# Shaping an antibody against a Lactococcus DUF3892 protein

The target is a DUF3892 domain-containing protein from Lactococcus, and the sequence used here may be just one domain of it.

Target sequence: MEYQITHIRVSDNYVSSTDKITDVKLSSDLEYSVADIIRFINNDSRFFYTCAYSQADKVYLEAVCSANGILCLHTEANPISNDNLLSLPRF

The binder is an antibody Fv, made of a heavy and a light variable domain.

Starting design: VH: QVQLKQSGPGLVQPSQSLSITCTVSGFSLTSSNIHWVRQSPGKGLEWLGVIYSNGNTLYNTPFTSRLSINKDNSKSQVFFKMNSLQSNDTAIYYCARMRLGRADAGAYWGQGTLVTVSA VL: DILLTQSPVILSVSPGERVSFSCRASQSVRDRVHWYQQRTNGSPRLLIKYASTLADGIPSRFSGSGSGTDFTLSINSVESEDIADYYCQQVFEPLLTFGAGTKLELK

Predicted structure:
């Protein structure tokens, strides 16, 4: 199943990386921690977002283990797309 | 005032398709999610699926092969279609605007459509 | 799928009694349970959101509690208008589910 992320919550208002994302909100209005989303991805769910100016292009997420072993959300295939994830509305 | 009004057939023959139209007022389909739920004597309430404000859908697993939900935002109408009805599909079918966020959780329901599958 | 098991199937009470409805989830849903009331010939009515918060317009005799897998809806003094079916709903997964319901009836 595929779910759309529409909003993010961050641990710090000055955010430059996706590892500061703590929670997401889906188009369903449901809110989840990053740990919940990673668990859903590991159970064959997929998550995507779209940019504010183009609703046609889905950008999919993956669960990535950082060099220090922290699980975080990452845009598939290209780190530059992570800047667009950080541009989602806050909640 | 938020309202959801349902129309559609009450009696359906086995193997035929069910079509229900949910017409909404007092809010926009471009900012709301419309859920579908049915109620039968043996199963109580059963969640069938949702059409989101952006037009994407999610269907409950048993219904993915035979359920289709579409909408026309300009007409404020949501269209529910279910194929291959059998006698155990006899139920009251509801559309509902559900908000599930903590701050604004709430629900408005249509009046229901009784669907009887003869057999 | 997350299964919700409601018990008992039927509660029979006299007016003024306290009553409790049980909902048990097959896995932790944290506090993500809503409760609905449905009177005969009526549409479902939201009573409790997120385990314990009263929905708008719901009388204070209704209350909810629980987290994880075990949830309770209570009416501290049953009135005749409370005769209805009561359903729990999980809102932990985007694929929503309801329990099978508990019928409240008068003795």
């Amino acid at each position: 199943m595929e779910y759309q992320i529409t909003h993010i919550r961050v641990s710090d208002n000055y955010v430059s990386s996706t590892d500061k994302i703590t929670d997401v909100k889906l188009s369903s209005d449901l809110e989840y921690s990053v740990a919940d989303i990673i668990r859903f991805i590991n159970n064959d769910s997929r998550f995507f977002y779209t940019c504010a100016y183009s609703q046609a292009d889905k950008v999919y997420l993956e669960a990535v283990c950082s060099a220090n072993g922290i699980l975080c959300l990452h845009t598939e295939a290209n780190p530059i797309s992570n800047d667009n994830l950080l541009s989602l509305p806050r909640f | 005032q938020v309202q959801l009004k349902q129309s559609g057939p009450g009696l359906v023959q086995p193997s035929q398709s069910l079509s229900i139209t949910c017409t909404v007022s007092g809010f926009s389909l471009t900012s709301s999610n419309i859920h579908w739920v049915r109620q039968s004597p043996g199963k109580g309430l059963e969640w069938l699926g949702v059409i989101y404000s952006n037009g994407n859908t999610l269907y409950n697993t048993p219904f993915t092969s035979r359920l289709s939900i579409n909408k026309d935002n300009s007409k404020s109408q949501v269209f529910f279609k279910m194929n291959s009805l059998q006698s155990n599909d006899t139920a009251i079918y509801y559309c509902a605007r559900m908000r599930l966020g903590r701050a604004d959780a709430g629900a408005y329901w249509g009046q229901g459509t009784l669907v009887t599958v003869s057999a | 799928d997350i299964l919700l098991t409601q018990s008992p199937v039927i509660l029979s009470v006299s007016p003024g009694e306290r009553v409790s409805f049980s909902c048990r989830a097959s896995q932790s849903v944290r506090d993500r349970v809503h409760w609905y009331q449905q009177r005969t010939n009526g549409s479902p009515r939201l009573l409790i959101k997120y385990a314990s918060t009263l929905a708008d317009g719901i009388p204070s005799r209704f209350s909810g509690s629980g987290s994880g897998t075990d949830f309770t809806l209570s009416i501290n003094s049953v009135e005749s208008e409370d005769i209805a079916d009561y359903y729990c709903q999980q809102v932990f997964e985007p694929l929503l589910t309801f329990g099978a319901g508990t019928k409240l009836e008068l003795k």

The site centers on a stretch of strand and loop from L26 to Y32, together with the N-terminal M1, Y3 and Q4 and a helix carrying D36, R39 and F40. Binder residues take the prefix H: or L:, while target residues have none. Numbering is sequential along each chain and follows no antibody scheme.

Every structure and outcome here comes from computation, not from a lab experiment. Each design builds on the current lead and is compared with it.

## Contacts with the target's backbone

L:R32H comes with a large predicted loss of binding. In the starting design, this CDR-L1 arginine hydrogen-bonds to the backbone of E31. With histidine, the model finds no convincing way to seat the antibody. The shorter, mostly neutral side chain probably cannot reach the same partner.

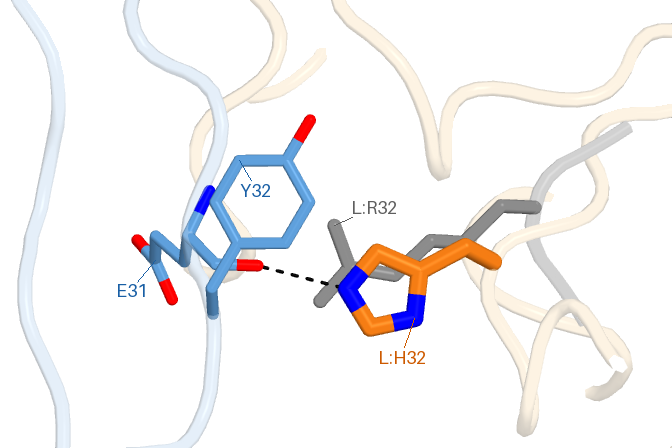
L:R32H near E31 and Y32, with the old side chain in gray, the new one in orange and target residues in blue. These views use one predicted model apiece and draw its polar contacts as dashes; the text goes by what most predictions agree on, which may be fewer bonds.

The computed verdict on H:N33D is much weaker binding. The CDR-H1 asparagine hydrogen-bonds to the backbone of S27, and the variant has no reliable placement. Aspartate keeps the shape but loses the amide's hydrogen-bond donor and adds negative charge near D29. Either could be responsible.

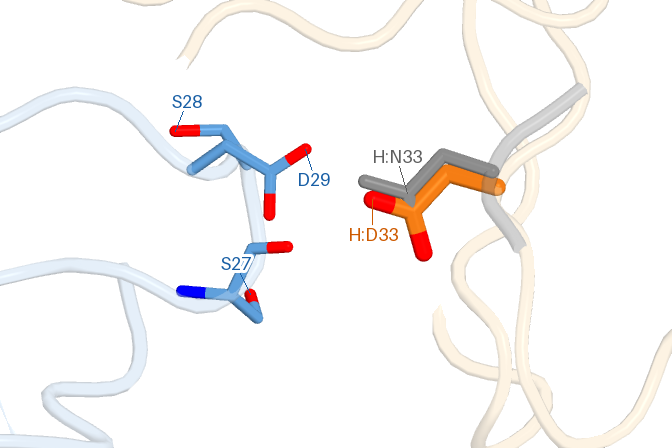
H:N33D laid onto the earlier design's pose, beside S27, S28 and D29.

## The heavy chain along the N-terminus and central stretch

H:L58K/H:L100V yields a binder predicted to grip far less firmly. H:L58 in CDR-H2 rests against M1 and Y3, and H:L100 in CDR-H3 against L30. Putting a charge at one hydrophobic contact and shortening the other leaves no trustworthy complex, though we cannot divide the blame.

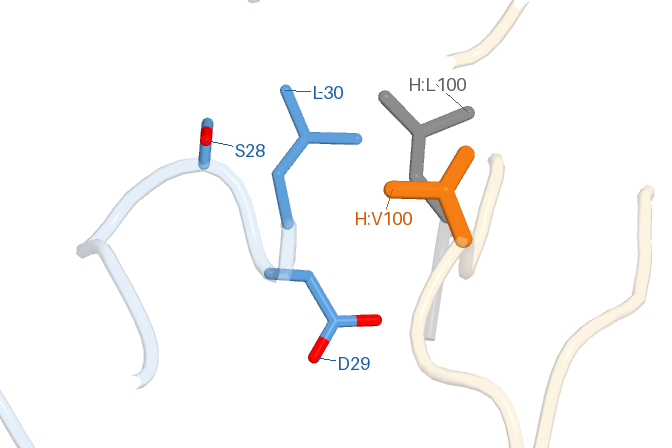
H:L100V with target residues S28, D29 and L30.

The H:N33G/H:L58Y variant is dropped, with far worse predicted binding. Glycine removes the side chain that bonds to S27, while tyrosine may be too bulky beside M1 and Y3. The model settles on no clear arrangement that would tell us which matters.

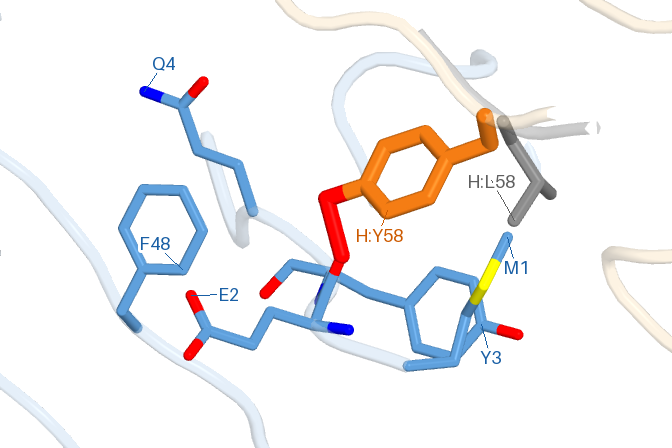
H:L58Y beside the target's first four residues and F48.

With H:G101S, the antibody is expected to bind more tightly, so this becomes the current lead. The CDR-H3 glycine only grazes D29, and serine grazes both D29 and E31. Such light contact explains little, but serine may steady the loop while offering a small polar group to an acidic surface.

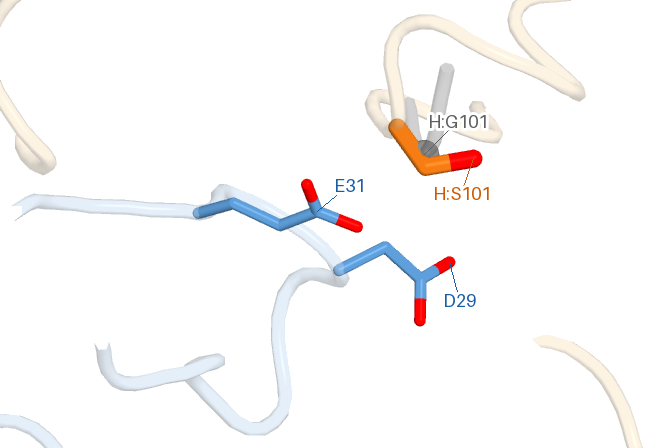
H:G101S next to D29 and E31.

## CDR-L1 and its neighbors

Following H:M98L/L:V29I/L:R30Q, the target is predicted to be bound better, and all three changes carry forward. H:98 and L:29 make no lasting target contact before or after. L:R30 forms a salt bridge with D36 but also sits close to the positive R39. Glutamine hydrogen-bonds to D36 without that repulsion, and L:P94 picks up contact with L30. Relief of the charge conflict is a plausible explanation, although the glutamine is never tested alone.

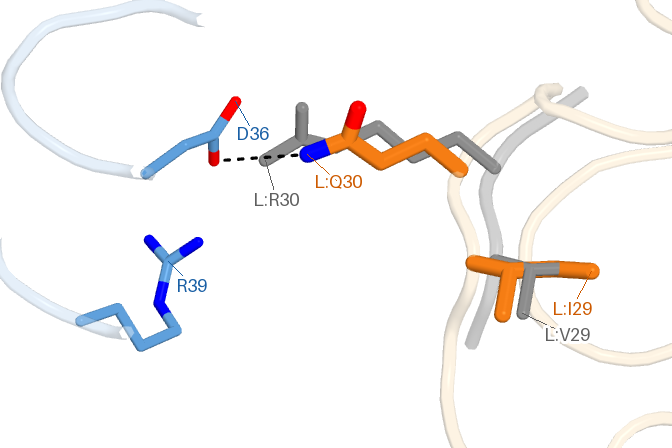
L:R30Q and L:V29I, with D36 and R39 of the target.

For H:Y52R/L:R32K, the predicted consequence is a steep loss. H:Y52 lies against S27 and S28, while L:R32 bonds to the E31 backbone and leans on Y32. No credible complex emerges after the swap. Lysine keeps the charge but lacks arginine's flat, multi-donor tip, and losing the tyrosine ring could matter just as much.

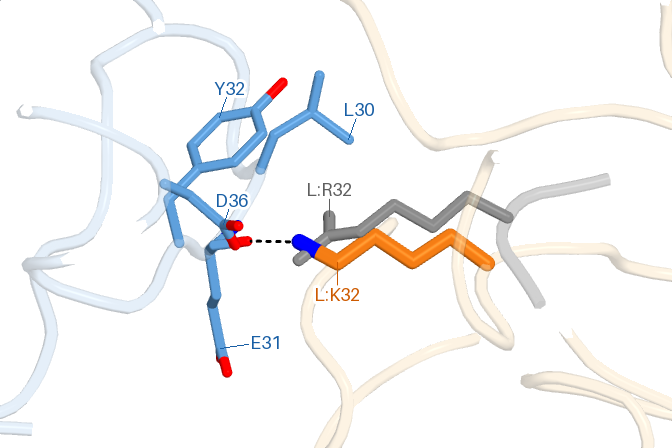
L:R32K among L30, E31, Y32 and D36.

## The loops around S28, D29 and L30

The verdict on H:S101N/L:P94T is sharply reduced binding in the model. Where serine merely brushes the target, asparagine hydrogen-bonds to D29 through backbone and side chain and presses against D29 and E31. But L:P94 in CDR-L3 contacts both Y3 and L30, and threonine keeps only Y3. The H:N56 bond to Q4 and the L:L95 contact with M1 also vanish. Extra bonds in one spot evidently need not make up for losses elsewhere.

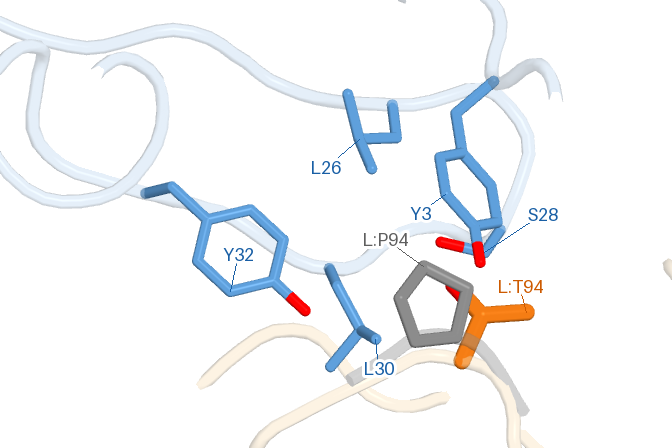
L:P94T with Y3, L26, S28, L30 and Y32.

H:S32N/H:A107S gives a binder predicted to hold on more firmly, and it takes over as the current lead. Neither position, in CDR-H1 and CDR-H3 respectively, keeps steady contact with the target in either design. Elsewhere, L:P94 gains S28 and H:L58 loses Y3. The contacts do not explain the gain, which may reflect a shift in loop shape.

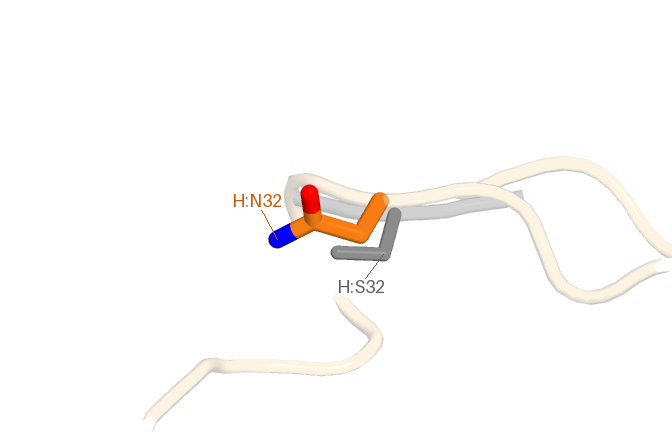
H:S32N, with no target residue close enough to be drawn.

The H:L58I/H:R99K/H:L100R variant is set aside, as its computed binding is far worse. In the current lead, H:L58 touches M1 and H:R99 skims D29. H:L100 nestles against D29 and L30 and bonds to D29 through its backbone. The variant has no dependable placement. Arginine might seem a match for D29, but it may suit L30 poorly, and the other two changes cloud the picture.

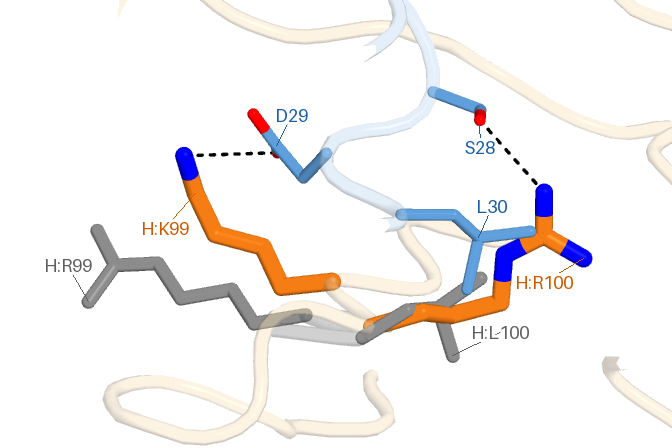
H:L100R and H:R99K beside S28, D29 and L30.

With H:L58V/H:S101G, the antibody is expected to bind much more weakly. The shorter valine hardly reaches M1. H:S101 by now makes two backbone hydrogen bonds to D29, whereas glycine only brushes D29 and E31. H:L100 loses its hold on D29 too, and L:P94 trades S28 for Y32. This fits the idea that serine steadies CDR-H3, though valine may share the blame.

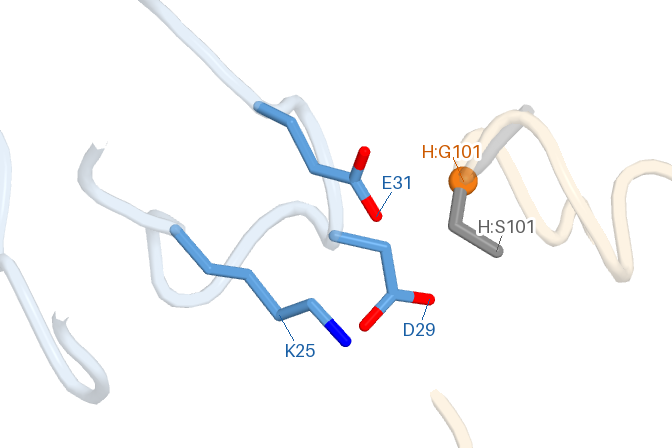
H:S101G with K25, D29 and E31.

Following H:N33K/H:Y52F/H:S101V, the target is predicted to be bound far worse. These positions supply the bond to S27, the ring against S27 and S28, and backbone bonds to D29. Lysine is much longer than asparagine, phenylalanine lacks tyrosine's hydroxyl, and valine is branched and nonpolar. With no convincing complex, none can be singled out.

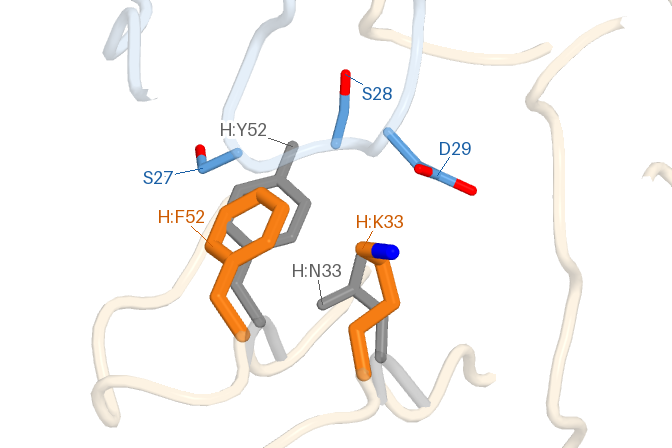
H:N33K and H:Y52F near S27, S28 and D29.

## The acidic surface from D29 to D36

H:L100K/L:R32D/L:F92I brings a large predicted loss. In the current lead, L:R32 adds a salt bridge with D36 to its E31 and Y32 contacts, so aspartate would probably be repelled. The changes also remove the leucine against L30 and the L:F92 ring against F40, at a position whose backbone bonds to Y32. The model cannot place this variant with confidence, and any of the three could contribute.

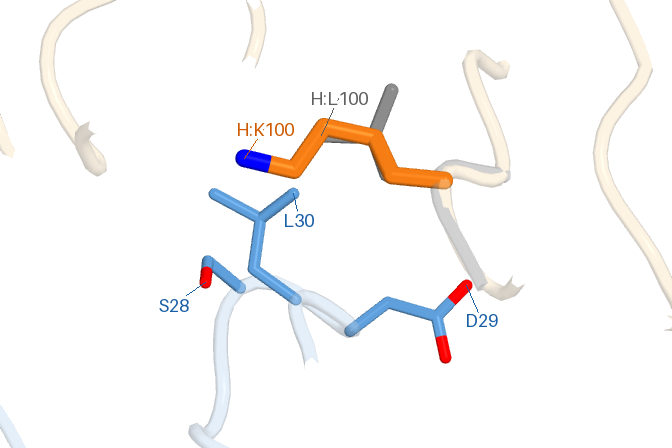
H:L100K laid onto the earlier design's pose, with S28, D29 and L30.

The computed verdict on H:N56Q/H:R102Y is essentially unchanged binding, so the current lead stays. Glutamine gives up the H:N56 hydrogen bond to Q4. Tyrosine lies against E31, which arginine only skims, and H:S101 also gains contact with E31. The effects may cancel, or both may be minor.

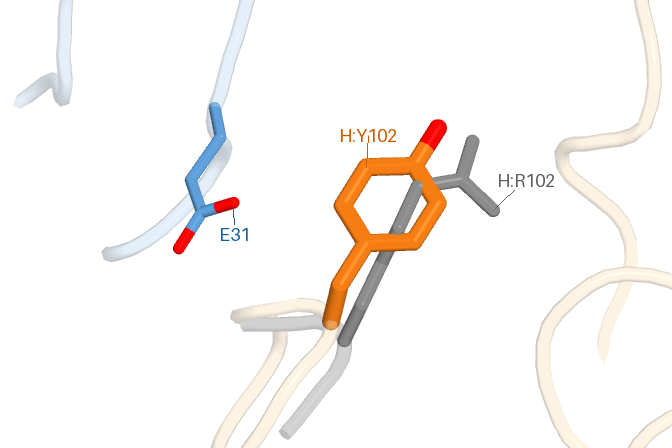
H:R102Y beside E31.

H:S101K yields a binder predicted to grip much less firmly. Lysine looks suited to D29 and E31, yet it ends up near the target's K25, where like charges probably repel. Serine's backbone bonds to D29 disappear, along with the contacts between H:L100 and D29, L:R32 and D36, and L:P94 and S28.

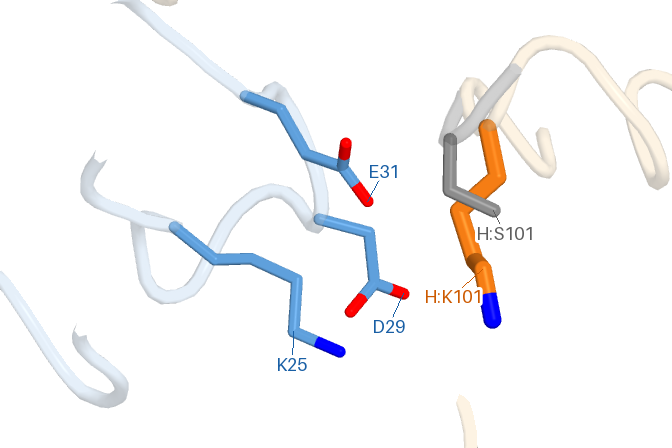
H:S101K with K25, D29 and E31.

## The whole interface

The best design carries H:S32N/H:M98L/H:G101S/H:A107S/L:V29I/L:R30Q. It is predicted to bind far better than the starting design, although confidence in its modelled interface is only moderate.

Final design: VH: QVQLKQSGPGLVQPSQSLSITCTVSGFSLTSNNIHWVRQSPGKGLEWLGVIYSNGNTLYNTPFTSRLSINKDNSKSQVFFKMNSLQSNDTAIYYCARLRLSRADAGSYWGQGTLVTVSA VL: DILLTQSPVILSVSPGERVSFSCRASQSIQDRVHWYQQRTNGSPRLLIKYASTLADGIPSRFSGSGSGTDFTLSINSVESEDIADYYCQQVFEPLLTFGAGTKLELK

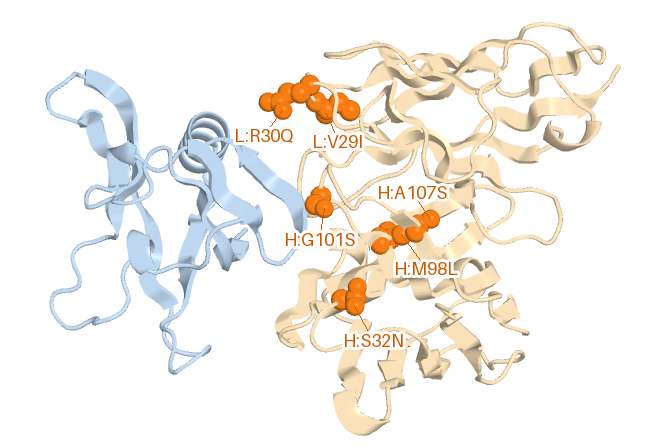
The final complex, with the target in pale blue, the binder in pale orange and side chains that differ from the start as orange spheres.

## What this target wants

The predictions favor a binder that hydrogen-bonds along the target's backbone from S27 to Y32. Single changes give the clearest evidence: asparagine at H:33, arginine at L:32, and a small polar serine at H:101, where both glycine and lysine fare worse.

Around that core, they favor keeping leucine at H:100 against L30 and at H:58 against M1, tyrosine at H:52 against S27 and S28, proline at L:94 against Y3 and L30, and phenylalanine at L:92 against F40. A neutral glutamine at L:30 appears to suit the paired charges of D36 and R39. These preferences are less certain because they come from combined changes. H:N54 bonds to Q4, L:E93 contacts F40 and L:L95 contacts M1, but alternatives there are untested.

The predictions argue against aspartate at H:33, histidine at L:32 and charged replacements for the contact leucines. They also caution against adding positive charge simply because the site is acidic, since K25 and R39 sit right beside its carboxylates.